# Substitutions in a nanobody against a DUF3168 protein

The target is a DUF3168 domain-containing protein from Sphingomonadales.

Target sequence: MRAEFIETKSRPLRPRRTVADRVRDALQHLAAYQSNLLGHTETPWASITFAGSRHELRLEFCGITACKAGEEFIAALPDHEFAIPGQLVADATISAVESCYTPEPRMVVTATLLLLEDA

Starting nanobody, numbered sequentially along the chain: QVQLVETGGGLVQPGGSLRLSCTASGFNISTKLMNWVRQAPGKGLEWLSGIIGPEATIYYADSVKGRFTISRDNAKNTLYLQMNSLQPDDTAVYFCARLEIGPDGGPLEYWGQGTQVTVSS

Computed backbone of the complex, before any changes:
């Protein structure tokens, strides 16, 4: 998969929220707005039957309170029911967790979502 | 091991009804998007319906809305498709399918063997 090559073609001057915007907000909401977004990759995909996008987000949780929210985010993500217009979330998983405890607790959580276009 | 097994297909007269079942093993159907898809003779795959989540959010293709009803029994780990008012153009092999994120980060699809539905007088 060549993630750096496939990008959304849309460049509106903020007329409406994109699917990527809605994914970011949904995950930040699940994270209790305690994370800093380090990156968001959106990759189109298709099979014979299904079409949609794969989203990979890296969320940083700094400090004791944020890391607690990060742990709750990790636990909740796989079973979370998303409400994203025009999209079905077929799968959501934690792809990576990187933790550090000095000088303060910090974790970087990578979440991967598989979205289908609502047909 | 993830496994999906469809049953309940058969021969039915136009206007008739059938109920298909898909028994899953190796995962809980209540937590993932589960789908019914069909393939008519000489045609491509057509998505019909999906169900996801603890709240059982349900989706239908326009072609079957009102005639087909998806449901599940989480205790039996079984997905159902109730098909009413069947017509000859509903003749197809019917599959249940699950999507997930695979080990390489790309989509991974699980399919059953399919069950044949034939609508003929």
């Amino acid at each position: 998969m060549r993630a750096e090559f496939i990008e959304t073609k849309s460049r509106p001057l903020r007329p409406r929220r994109t699917v990527a915007d809605r994914v970011r907000d949904a995950l930040q909401h699940l994270a209790a707005y305690q994370s800093n977004l380090l990156g968001h990759t959106e990759t189109p995909w298709a099979s014979i039957t299904f079409a949609g996008s794969r989203h990979e987000l890296r969320l940083e949780f700094c400090g004791i309170t944020a890391c607690k929210a990060g742990e709750e985010f990790i636990a909740a993500l796989p079973d979370h029911e998303f409400a994203i217009p025009g999209q079905l979330v077929a799968d959501a998983t934690i792809s990576a967790v990187e933790s550090c405890y000095t000088p303060e607790p910090r974790m970087v959580v990578t979440a991967t979502l598989l979205l289908l276009e609502d047909a | 091991q993830v496994q999906l097994v469809e049953t309940g297909g058969g021969l039915v007269q136009p206007g008739g009804s059938l109920r298909l079942s898909c028994t899953a093993s190796g995962f809980n159907i209540s937590t993932k998007l589960m789908n019914w898809v069909r393939q008519a003779p000489g045609k491509g795959l057509e998505w019909l319906s999906g169900i996801i989540g603890p709240e059982a959010t349900i989706y239908y293709a326009d072609s079957v809305k009102g005639r087909f009803t998806i449901s599940r029994d989480n205790a039996k780990n079984t997905l159902y498709l109730q098909m009413n008012s069947l017509q000859p153009d509903d003749t197809a092999v019917y599959f249940c399918a699950r999507l997930e994120i695979g080990p390489d980060g790309g989509p991974l699809e699980y399919w059953g063997q399919g069950t044949q539905v034939t609508v003929s007088s």

All structures and effects described here come from computation and interface scoring, not from experiment.

## Variant 1: E109Q

Glu109 in the nanobody's CDR3 becomes glutamine, which keeps its size but removes its charge. The starting design has no reliable placement on the target, so its residues have no assignable contacts. The variant comes out behind in the prediction. It also lacks a reliable placement, leaving no contacts to explain the result.

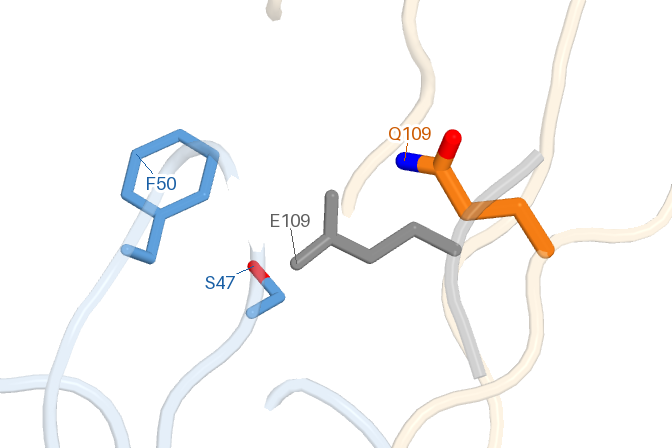
E109Q near target Ser47 and Phe50, with the old side chain in gray, the new one in orange and target residues in blue. In every panel, a dashed line is a polar contact in that particular model; the description keeps to bonds found in a majority of the models.

## Variant 2: T57V/Y59E/L99D

In the starting design, Thr57 of CDR2 becomes valine, while acidic residues replace Tyr59 in CDR2 and Leu99 in CDR3. The combination is inferior by the score. Its position on the target remains uncertain, and no single substitution can be blamed.

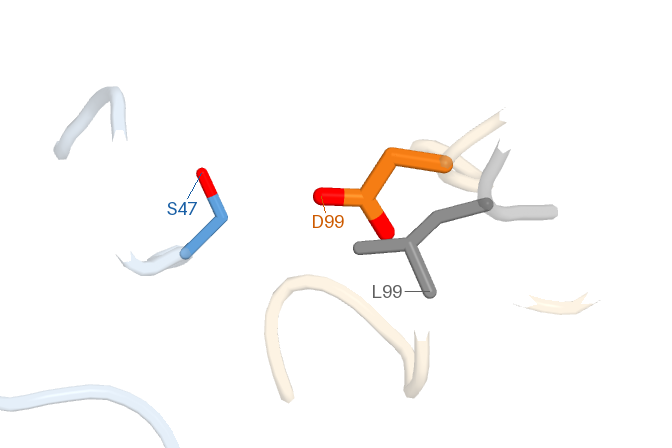
L99D near target Ser47, with the old binder superposed on the new pose.

## Variant 3: G53Y/E100D/I101G

Gly53 in CDR2 gains an aromatic ring, while in CDR3 Glu100 is shortened and Ile101 loses its side chain. Together these changes are predicted to diminish binding relative to the start. No dependable pose emerges to show why.

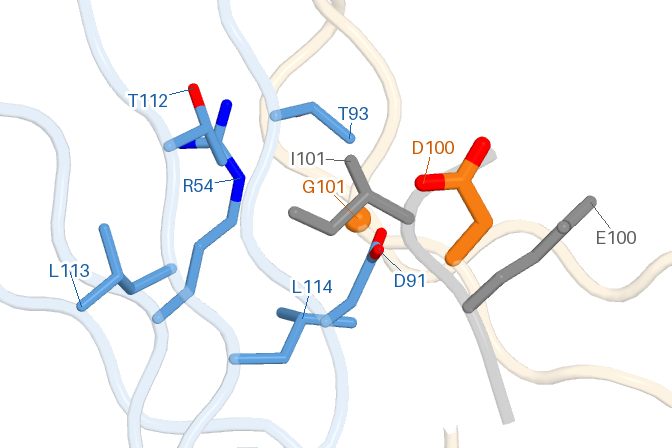
I101G and E100D with target Arg54, Asp91, Thr93 and Leu114.

## Variant 4: P54K

A flexible, positively charged lysine replaces the rigid Pro54 in CDR2. The prediction is essentially level with that of the starting design, which remains the running best. Lys54 only grazes target Glu81, perhaps too lightly for their opposite charges to matter.

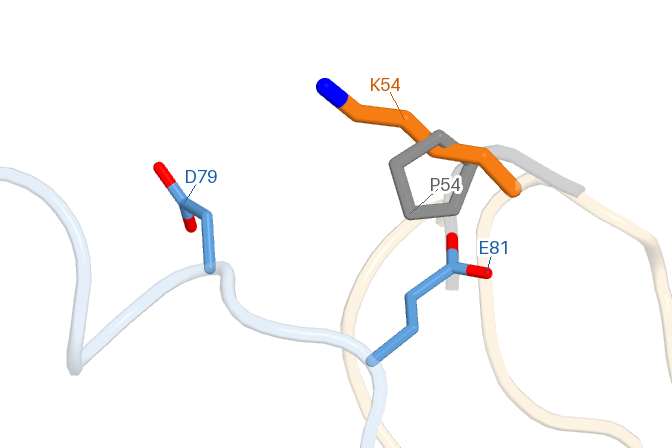
P54K with target Asp79 and Glu81.

## Variant 5: L33F/E55G/E109A

Leu33 in CDR1 becomes aromatic, and small neutral residues replace Glu55 in CDR2 and Glu109 in CDR3. In the prediction, this variant falls behind the start. Without a trustworthy pose, the cause remains open.

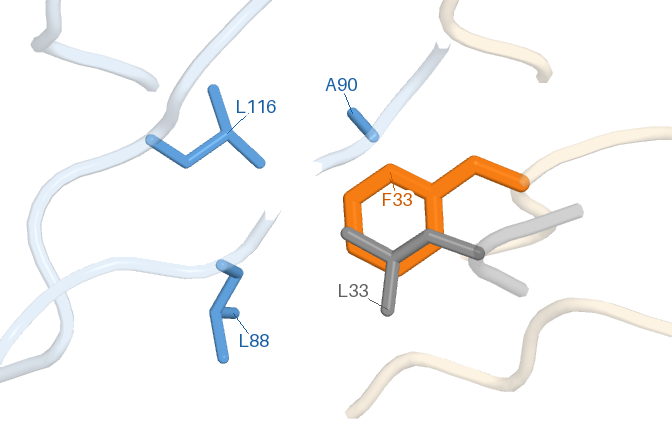
L33F with target Leu88, Ala90 and Leu116.

## Variant 6: T31R/L33W/I101R

Arginines replace Thr31 in CDR1 and Ile101 in CDR3, and Leu33 becomes tryptophan, adding both bulk and positive charge. By the score, the result is inferior to the start. The nanobody again finds no definite placement, and the three effects cannot be separated.

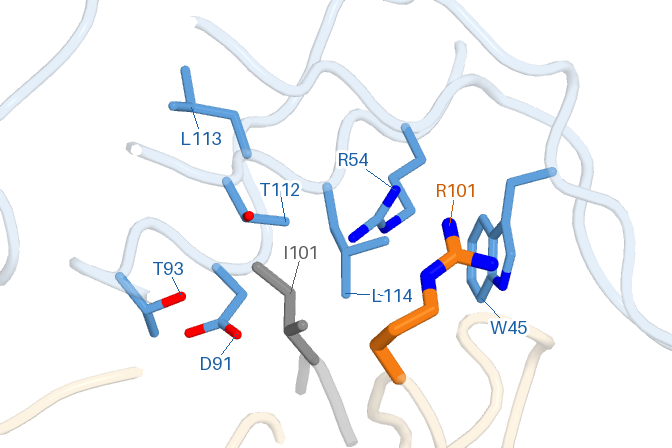
I101R with target Trp45, Arg54, Asp91 and neighboring residues.

## Variant 7: I52V

Ile52 in CDR2 is trimmed by one carbon to valine, keeping a branched, hydrophobic side chain. This substitution is predicted to boost binding, and the variant becomes the running best.

The nanobody now has a definite modelled pose, with Leu99 and Ile101 of CDR3 lying against the target's strands. Val52 itself only brushes target Val89, which hardly explains the gain. The smaller side chain may instead let nearby loops settle against the surface.

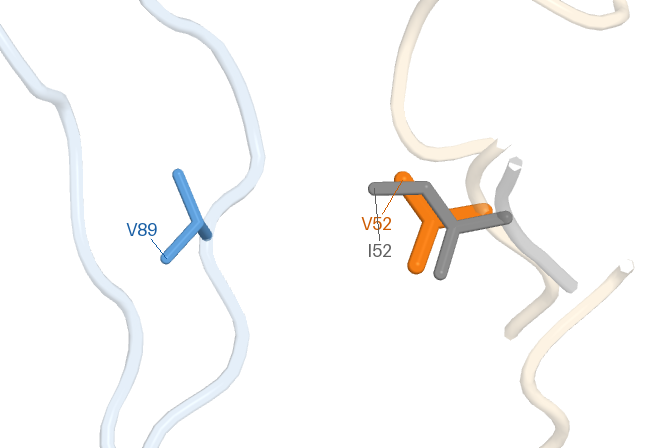
I52V beside target Val89.

## Variant 8: A56K/L99W/I101W

With I52V retained, Ala56 in CDR2 becomes lysine, and Leu99 and Ile101 both become tryptophan. Ala56 has no persistent contact, but Leu99 rests against target Trp45, Phe50, Ala90, Leu114 and Leu116. Ile101 hydrogen-bonds through its backbone to target Asp91 and lies against that residue, Thr93, Thr112, Leu113 and Leu114.

The variant comes out far behind in the prediction, and the defined pose is lost. Large rings plausibly overcrowd an already fitted surface, although Lys56 may also contribute.

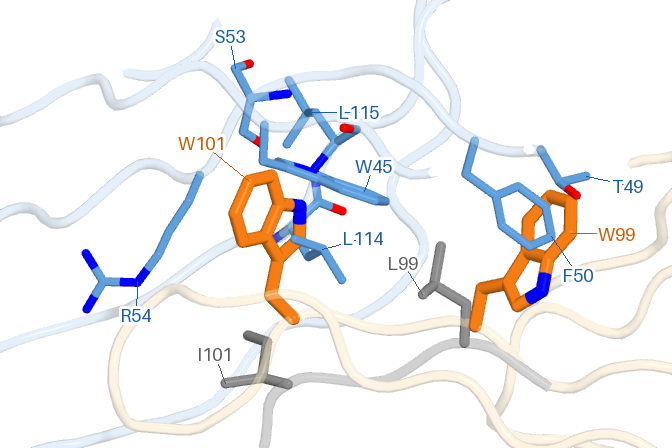
I101W and L99W superposed on the earlier design's pose, with target Trp45, Phe50, Arg54 and Leu114.

## Variant 9: I101V

Ile101 alone is now shortened to valine at its site against target Asp91, Thr93 and the Thr112 to Leu114 strand. The change is predicted to diminish binding. Val101 keeps the backbone hydrogen bond and most of the packing but no longer reaches target Leu113. Isoleucine's extra carbon therefore appears useful for filling this site.

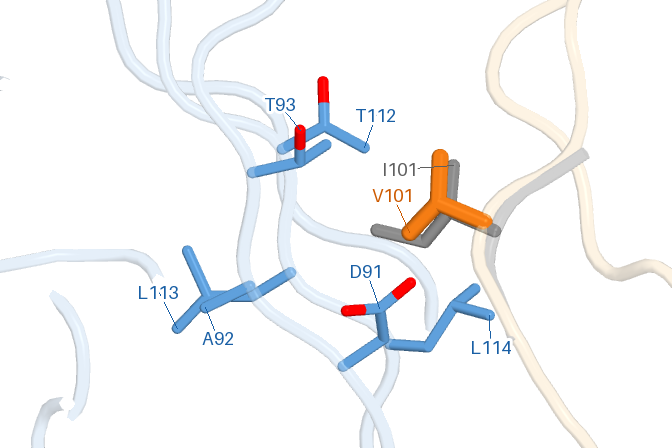
I101V with target Asp91 to Thr93 and Thr112 to Leu114.

## Variant 10: N28L/S30R/E100Q

Asn28 and Ser30 in CDR1, neither in regular contact with the target, become leucine and arginine. Glu100 in CDR3, which skims target Asp91 and Leu114, becomes glutamine. This variant is superior by the score, and all three substitutions join I52V in the running best.

Leu28 now lies against target Asp79, and Arg30 packs and forms a salt bridge with target Glu81. Gln100 keeps the same faint contacts. As the pose shifts, binder Thr31 meets target Asp79, Lys32 hydrogen-bonds to the backbone of target Pro78, and Leu33 trades target Leu88 for Phe50. Binder Asn35 and Val37 leave target Phe50 and Thr49, respectively.

Engaging the acidic target loop is a likely benefit, as is removing a negative charge near target Asp91, but the credit belongs to the set as a whole.

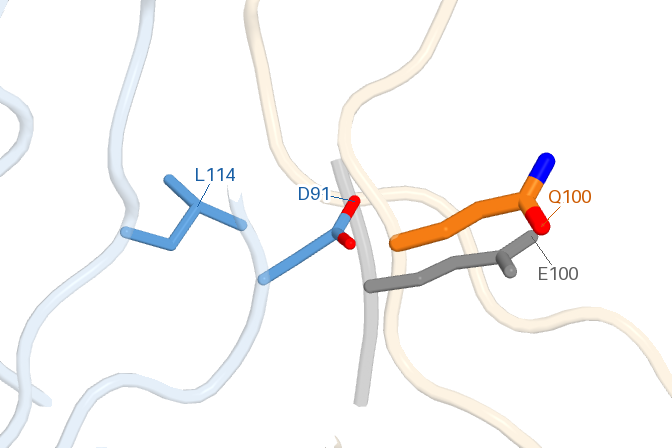
E100Q with target Asp91 and Leu114.

## Variant 11: Y59P

Proline replaces Tyr59 in CDR2, which rests on target Phe50. The prediction puts the variant behind the running best. Pro59 contacts target Asp118 instead, and in the shifted pose Leu28, Arg30 and Lys32 lose packing, although the earlier contacts of Leu33, Asn35 and Val37 return. Both the missing ring and proline's constrained backbone may be responsible.

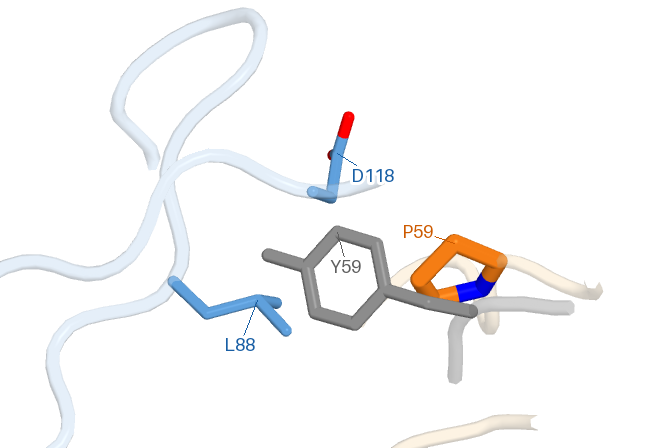
Y59P with target Leu88 and Asp118, with the old binder superposed on the new pose.

## Variant 12: G105A

Gly105 in CDR3, whose backbone hydrogen-bonds to target Arg54, gains a methyl group. Predicted binding diminishes. Ala105 makes no lasting contact, and binder Ile101 loses its hydrogen bond to target Asp91 and its packing against Ala92. Binder Pro103 replaces Leu99 against target Trp45. These scattered changes suggest that glycine permits a loop shape that alanine disturbs.

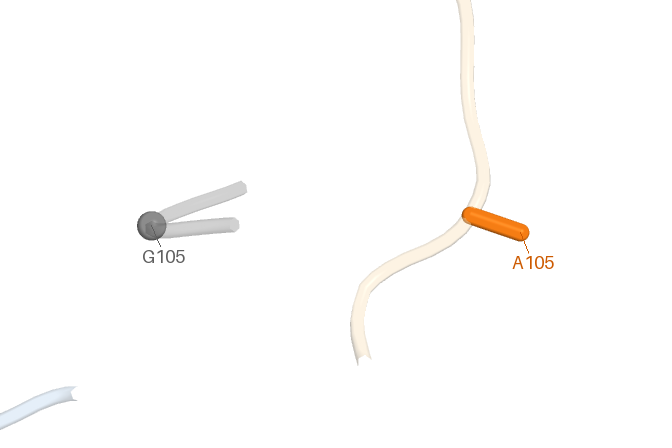
G105A with the old binder superposed on the new pose and no target residue near enough to draw.

## Variant 13: R30H/T57R/R98Y

Histidine replaces Arg30, the salt-bridge partner of target Glu81, and arginine replaces Thr57, which sits against target Leu88. Tyrosine replaces Arg98 in CDR3, which forms a salt bridge with target Asp91. The variant is far inferior by the score.

Neither His30 nor Tyr98 holds a contact, and Arg57 only skims target Glu81, Phe82 and Ala83. The pose shifts, and CDR1 loses contacts with target Pro78 and Asp79. Lost charge pairing is a likely cause, though the bulkier residue at position 57 could share the blame.

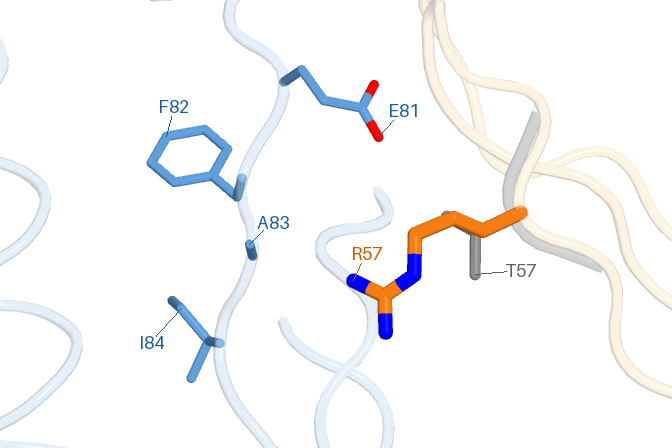
T57R with target Glu81 to Ile84, with the old binder superposed on the new pose.

## Variant 14: Y59M

Tyr59, which packs against target Phe50, is exchanged for methionine, a flexible hydrophobic residue. This variant comes out behind in the prediction. Met59 makes only glancing contact with target Phe50 and Leu116. Binder Asn35 reaches target Phe50 and Glu109 hydrogen-bonds to target Ser47, while Arg30 loses packing against target Glu81. Taken with Y59P, the result suggests that an aromatic ring suits this position.

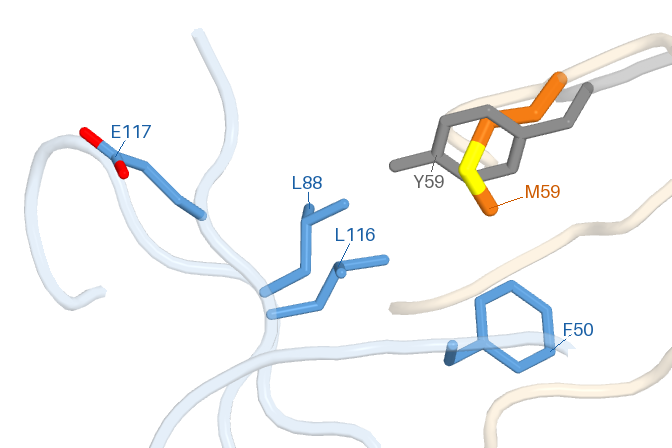
Y59M with target Phe50, Leu88, Leu116 and Glu117.

## Variant 15: L28P

Leu28 in CDR1, which lies against target Asp79, becomes proline. The substitution is predicted to diminish binding. Pro28 has no stable contact, Arg30 loses packing against target Glu81, and Arg98 loses its salt bridge to target Asp91. Contacts around target Phe50 also rearrange. Proline may reshape CDR1, so the loss need not reflect the leucine contact alone.

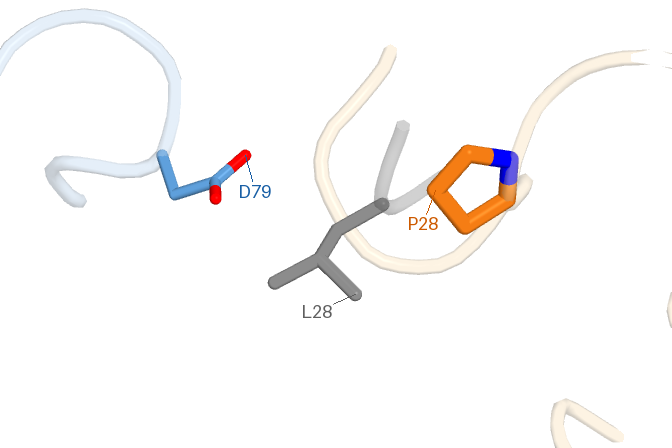
L28P beside target Asp79.

## Variant 16: P107F

Phenylalanine replaces Pro107 in CDR3, which rests against target Trp45. The variant is probably inferior by the score and is not carried forward. Phe107 contacts target Leu114 instead, while binder Leu99 leaves target Trp45 and Ile101 leaves target Ala92. Proline rings often stack well on tryptophan, which may favor the original residue.

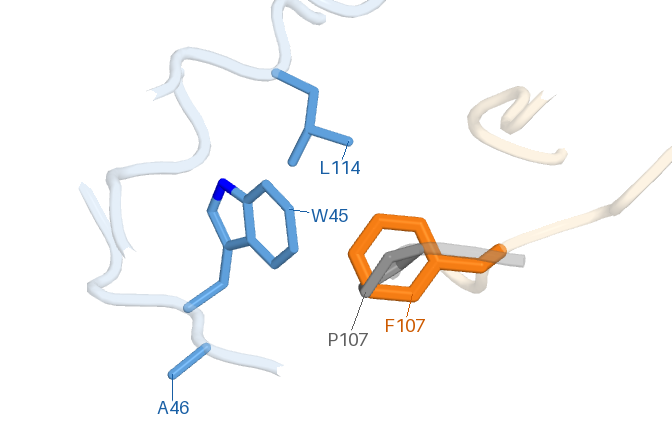
P107F with target Trp45, Ala46 and Leu114.

## Variant 17: E109Y

Glu109 in CDR3, in marginal contact with target Ser47, becomes tyrosine. The variant comes out far ahead in the prediction and becomes the running best.

Tyr109 lightly touches target Ser47, Thr49 and Phe50, while Arg30 loses its packing against target Glu81 but keeps the salt bridge. These modest changes do not explain so large a gain. Charge removal alone is an unlikely reason, since E109Q falls behind, albeit in the starting design. An aromatic ring may better complement this uncharged target loop.

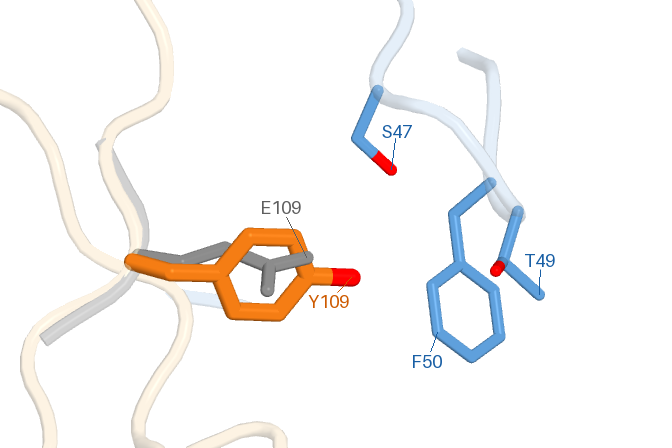
E109Y with target Ser47, Thr49 and Phe50.

## The design with N28L/S30R/I52V/E100Q/E109Y

The best design overall is variant 17, which carries these five substitutions. It is far superior to the start by the score, and its interface is predicted with confidence.

Final sequence: QVQLVETGGGLVQPGGSLRLSCTASGFLIRTKLMNWVRQAPGKGLEWLSGIVGPEATIYYADSVKGRFTISRDNAKNTLYLQMNSLQPDDTAVYFCARLQIGPDGGPLYYWGQGTQVTVSS

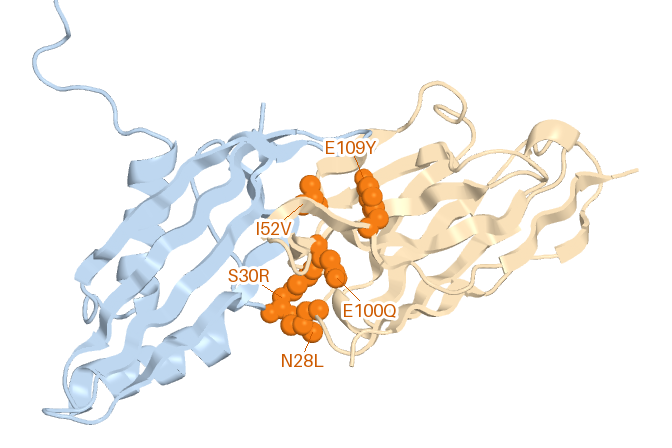
The whole final complex, with the target in pale blue, the binder in pale orange and side chains that differ from the start as orange spheres.

## What the target wants from a binder

The predictions favor closely fitted hydrophobic side chains against the target's strands. Binder Ile101 spans target Asp91 to Thr93 and Thr112 to Leu114, while binder Leu99 and Pro107 cover target Trp45. Glycine at position 105 appears to preserve the CDR3 shape and its hydrogen bond to target Arg54. Binder Val52 and Thr57 meet target Leu88, with valine preferred to isoleucine at 52.

Around target Phe50, the predictions favor aromatic and nonpolar partners. Binder Leu33, framework Trp47 and Tyr59 pack there, and tyrosine at nearby position 109 brings a large predicted gain despite its light contacts.

For the target's acidic residues, the favored design supplies positive charge, pairing binder Arg30 with target Glu81, and binder Lys32 and Arg98 with target Asp91. Binder Leu28 and Thr31 add packing against target Asp79. The value of these charge pairs is inferred from modelled contacts and combined substitutions, since no variant isolates them.

The predictions argue against shortening Ile101, replacing Gly105 with alanine, removing the ring at 59, placing proline at 28 and, less certainly, placing phenylalanine at 107. The largest predicted losses accompany combinations that put tryptophans at 99 and 101 or remove the arginines at 30 and 98.